# Designing a minibinder against a Nakamurella DUF1795 protein

Our target is a DUF1795 domain-containing protein from Nakamurella.

Target sequence: MPVPVSIDVPMGSMARLDLGISLLVPLGWNIDGDENRIRLYGPEANGRRPSFTLLQGEPESDGEEWFTVFREQAVHRIALTAPGYEQLSVDRFVLSSFVDVTVLHYRRDEGEPVSQLQAYLWASSTRMLVADAATARALENRDLPVFDAILRSLRLLPV

Starting minibinder: MKRGRMSAMEFMQQFLELMEDMLEYLEKKAKKGGKDAKELKKEFLKQFDEFEEFFKRFLERRRR

Nobody has measured binding here: every structure and outcome we discuss is a computed prediction.

## Step 1: F11Q and M22F

Together, F11Q and M22F render the binder far less potent in the prediction. The binder's F11, on helix 1, fills a largely hydrophobic pocket that includes target L55, W66, F67, F70, M128 and V130, while its M22 rests against target R108. The variant cannot be placed reliably. Burying a polar glutamine is the likely cost, though we cannot separate the mutations.

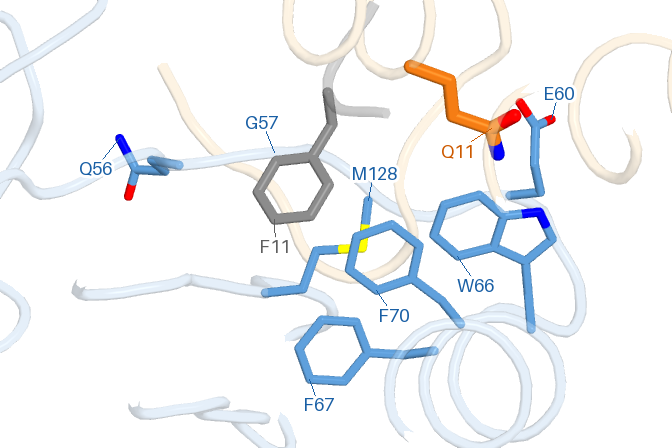
F11Q laid onto the earlier pose near target W66, F67 and F70, with the old side chain gray, the new one orange and target residues blue. In every panel, a dashed line is a polar contact in that particular model; the text follows the consensus of the predictions, so the two can differ.

## Step 2: F15M

In silico, F15M should lower affinity. One turn along from F11, the binder's F15 lies against target F70, A74 and V130. With methionine the pose becomes uncertain, which suggests this patch favors a broad, rigid ring.

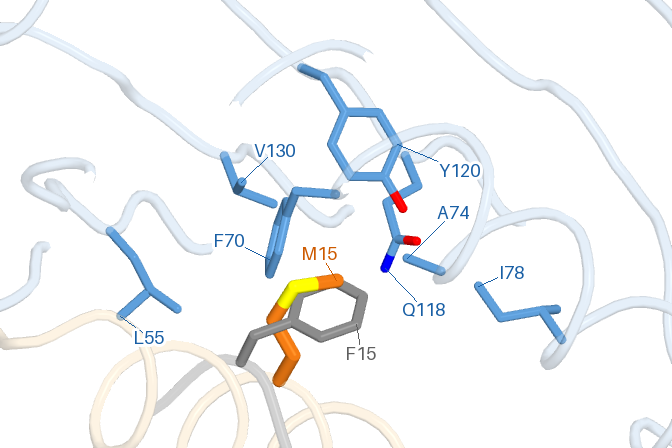
F15M with target F70, A74 and V130.

## Step 3: K2Y, R3A and R62A

Versus the running best, still our starting design, the K2Y, R3A and R62A variant is probably the weaker binder. In the binder's opening loop, K2 has no steady partner and R3 only grazes target D18. Its R62, on helix 2, forms a salt bridge with target D62. No dependable pose emerges, perhaps because that bridge is gone, but all three mutations remain suspects.

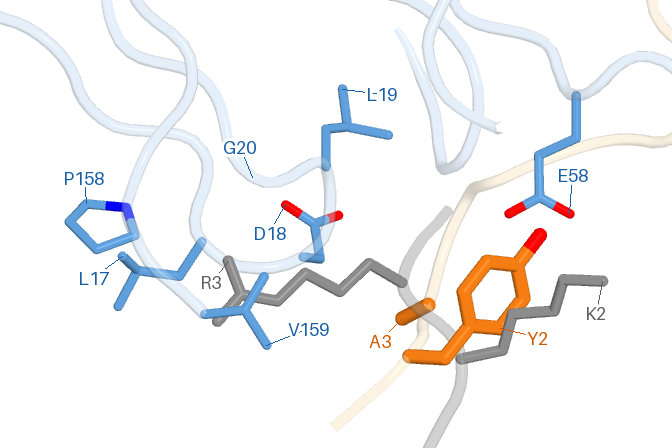
K2Y and R3A near target L17, D18 and L19.

## Step 4: F51Y

F51Y renders the binder less potent, as modelled. The binder's F51 sits on helix 2 against target F70, Q73, A74 and R77. Tyrosine adds only a hydroxyl, yet the placement becomes doubtful. Perhaps that polar tip finds no partner.

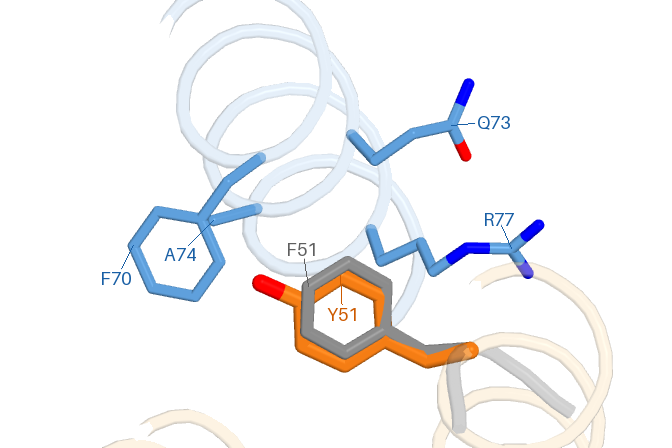
F51Y with target F70, Q73, A74 and R77.

## Step 5: M22L, F55Y and R62A

In silico, M22L, F55Y and R62A should lower affinity sharply. They alter the binder's contact with target R108, add a hydroxyl to the ring lying against target W66, V69 and F70, and remove the salt bridge to target D62. With no trustworthy pose, we cannot apportion the damage.

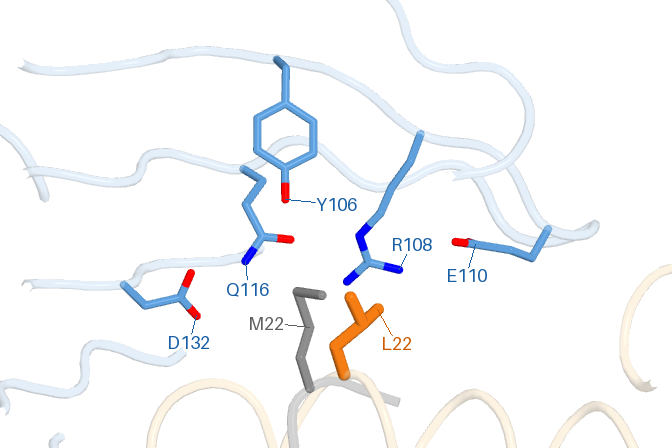
M22L laid onto the earlier pose, near target Y106, R108 and E110.

## Step 6: M22I

Versus the running best, the M22I variant is probably an equally good binder. Isoleucine keeps the contact with target R108 and also reaches A82, apparently to little effect. We stay with the starting design.

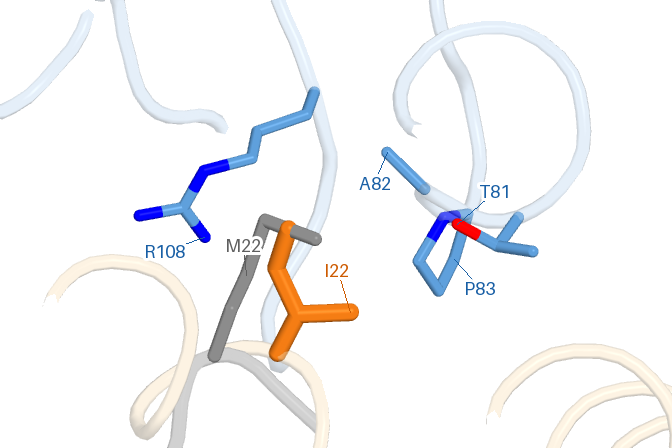
M22I near target A82 and R108, with the old binder laid onto the new pose.

## Step 7: M6L, M22I and F51W

M6L, M22I and F51W are predicted to render the binder more potent, and all three go into the new running best. The binder's L6 loses methionine's contact with target L55 but keeps N36 and the backbone hydrogen bonds to Q56 and E58. Its I22 again reaches target A82, and its W51 covers the same residues as F51, plausibly with more surface. Binder Y25 gains target D109, while binder F48 loses target R77. Since M22I alone is neutral, the gain probably involves one or both of the others.

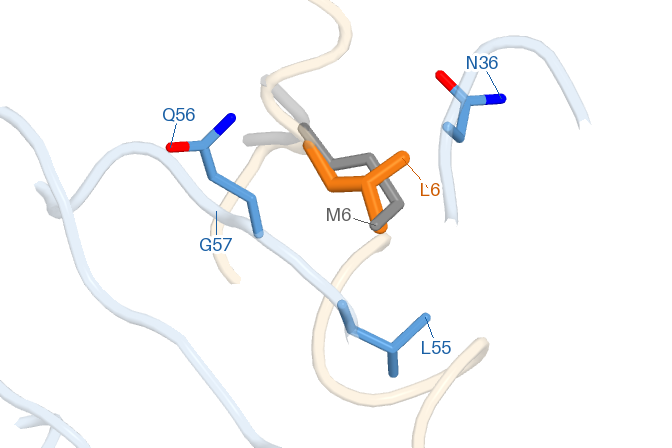
M6L with target N36, L55, Q56 and G57.

## Step 8: M1I, F11M and F15L

In silico, M1I, F11M and F15L should lower affinity. The binder's first residue hardly engages either way. But its M11 loses target W66, F67 and M128, among others, and its L15 keeps only F70, giving up A74, Y120 and V130. These smaller side chains seem to underfill the hydrophobic center.

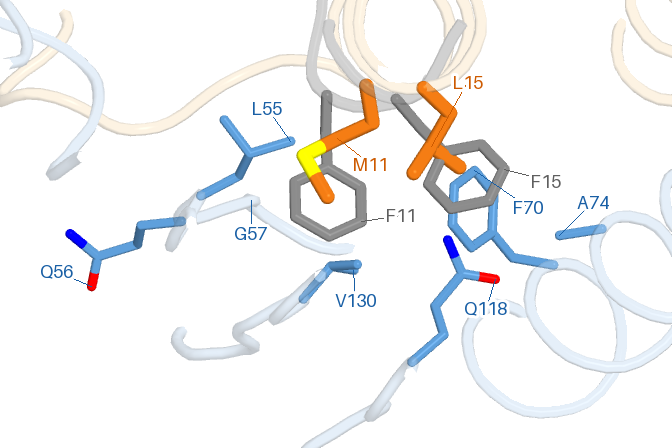
F11M and F15L with target L55, F70, A74 and V130.

## Step 9: A8G, F44Y and F54L

Versus the running best, the A8G, F44Y and F54L variant is probably the weaker binder. The binder's Y44 still meets target T81, but its G8 merely brushes the W66 that alanine rested on, and its L54 loses target V69. Thinner packing could explain this, as could glycine loosening helix 1.

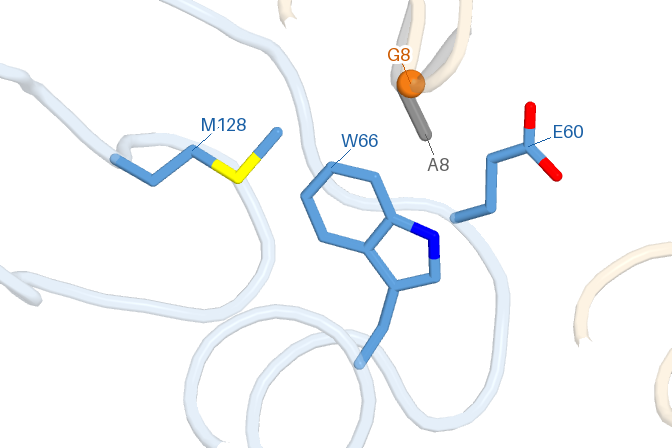
A8G with target E60, W66 and M128.

## Step 10: F11I, I22Y and F58Y

F11I, I22Y and F58Y render the binder less potent in the model. Of the whole pocket around binder position 11, isoleucine retains only target F70, and the neighboring binder F15 loses F70 and A74. The binder's Y22 moves from target A82 and R108 to P83 and E110, while its Y58 keeps W66 and trades E65 for V69. The poorly filled pocket is my leading suspect, though nothing isolates it.

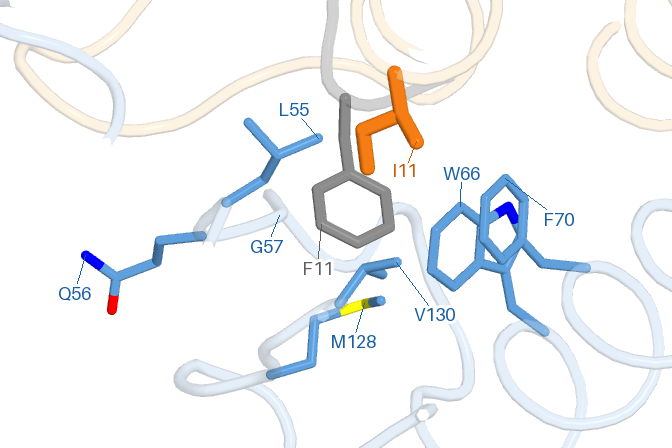
F11I with target L55, W66, F70 and V130.

## Step 11: R5D, L6P and L59M

In silico, R5D, L6P and L59M should lower affinity greatly, and no clear pose survives. In the running best, the binder's R5 lies along target Q56, E58 and R127, its L6 makes backbone hydrogen bonds, and its L59 touches target E60 and W66. Aspartate might ease repulsion from R127, but it approaches the acidic E58. Proline has no amide hydrogen to donate and may disrupt the backbone pairing.

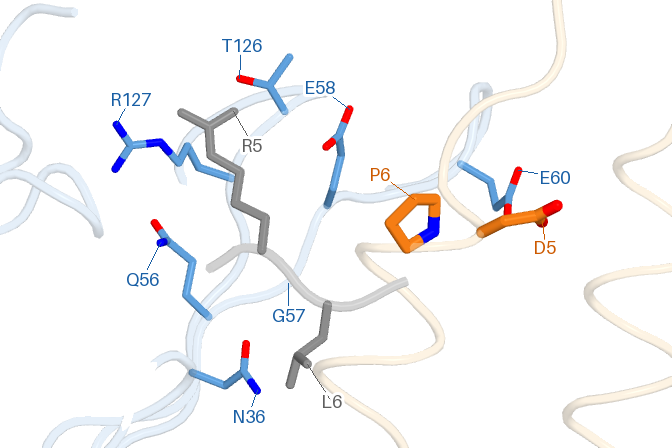
R5D and L6P laid onto the earlier pose, near target Q56, E58 and R127.

## Step 12: A8N

Versus the running best, the A8N variant probably binds about equally well, and we leave it behind. Asparagine stays against target W66 and hydrogen-bonds to the backbone of E60. Binder D21 gains a salt bridge with target R48, but binder Y25 loses target P83 and D109, and binder L59 loses target E60. Gains and losses may simply cancel.

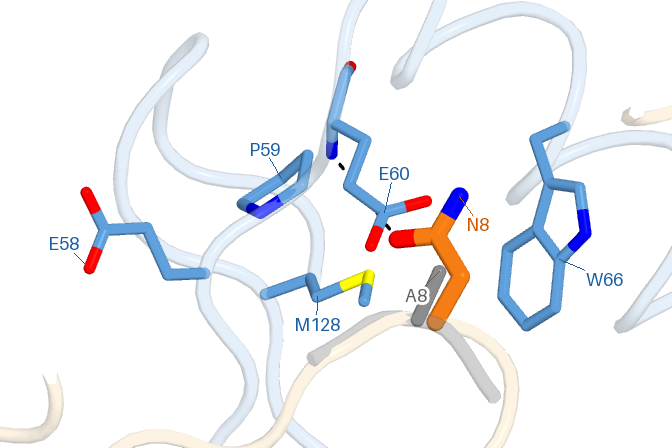
A8N with target E60 and W66.

## Step 13: L6R, E50D and F55I

L6R, E50D and F55I are predicted to render the binder much less potent. Arginine brings charge to the binder loop beside target N36, aspartate shortens a residue that only skims target R77, and isoleucine puts a branched side chain against target W66, V69 and F70. The resulting pose is too uncertain to tell us which matters.

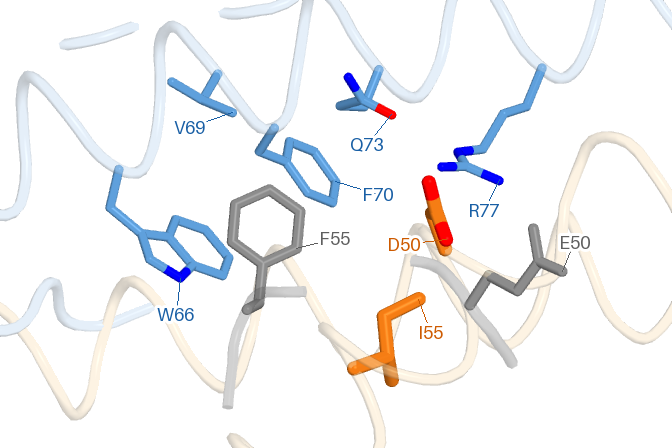
F55I and E50D laid onto the earlier pose, near target W66, F70 and R77.

## Step 14: F55M

In silico, F55M should raise affinity substantially, and it joins the running best. Methionine gives up target Q73, keeps W66, V69 and F70, and adds a hydrogen bond involving the backbone with W66. Binder F48 now reaches target R77 and T81, and binder F58 reaches target V69. A slim, flexible side chain may let helix 2 settle more snugly, something the tyrosine and isoleucine tried earlier might not allow.

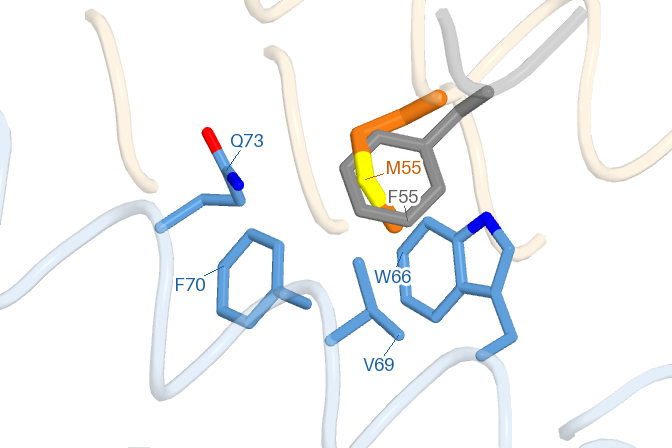
F55M with target W66, V69, F70 and Q73.

## Step 15: F15Y

Versus the running best, the F15Y variant is probably the weaker binder. Tyrosine keeps target F70, A74 and V130 and gains hydrogen bonds to Q118 and Y120, but loses I78. Binder Y25, L26 and F48 also lose contacts, with target D109, P83 and T81 respectively. The new bonds may not repay burying a hydroxyl and disturbing the packing.

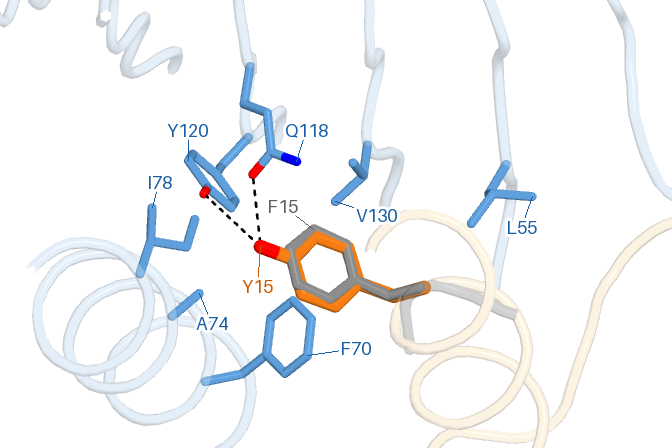
F15Y with target F70, I78, Q118 and Y120.

## Step 16: M19L and L59D

M19L and L59D render the binder more potent in the prediction, so we keep both. The binder's L19 rests on target I78 as methionine did, and its F48 now joins in. Its D59 lets go of target E60 and scarcely meets W66. Nearby, binder R62 trades a salt bridge with target E65 for hydrogen bonds to the backbone of target P59 and S61. These rearrangements may explain the gain, but neither mutation is tested alone.

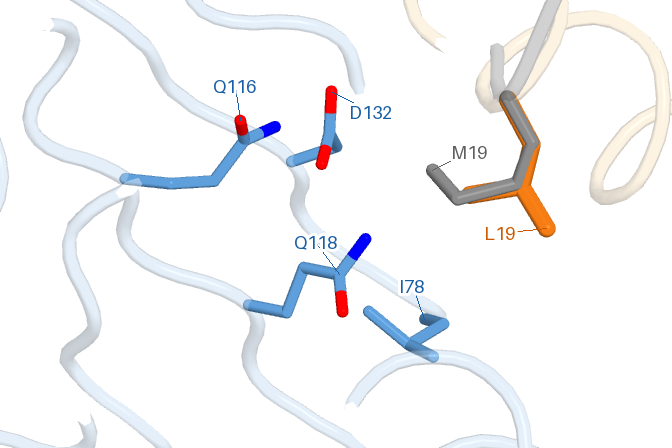
M19L with target I78, Q116 and Q118.

## What this target wants

Our best design carries M6L, M19L, M22I, F51W, F55M and L59D. It has a confidently modelled interface and is predicted to bind far better than the start.

Final sequence: MKRGRLSAMEFMQQFLELLEDILEYLEKKAKKGGKDAKELKKEFLKQFDEWEEFMKRFDERRRR

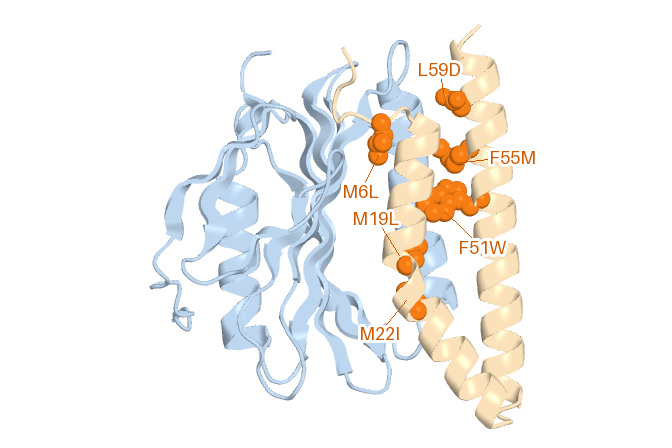
The final complex, with the target pale blue, the binder pale orange and side chains that differ from the start as orange spheres.

The predictions favor a hydrophobic center built around target W66, F70 and V130. On the binder's helix 1, that means phenylalanine at 11 and 15, with aliphatic residues at 19 and 22. On helix 2, they favor methionine at 55, the clearest single gain, and a large aromatic at 51, with F48, F54 and F58 lining the target's helix.

At the edges, they favor keeping the backbone pairing of binder position 6 with target Q56 and E58, and binder R62 near target D62. Binder position 8 accepts alanine or asparagine, and 59 can be acidic.

They argue against tyrosine at binder positions 15 and 51 and methionine at 15. More tentatively, since these mutations come in groups, avoid smaller or polar residues at 11, proline or arginine at 6, and tyrosine or isoleucine at 55. Here, a close hydrophobic fit seems to matter more than extra hydrogen bonds.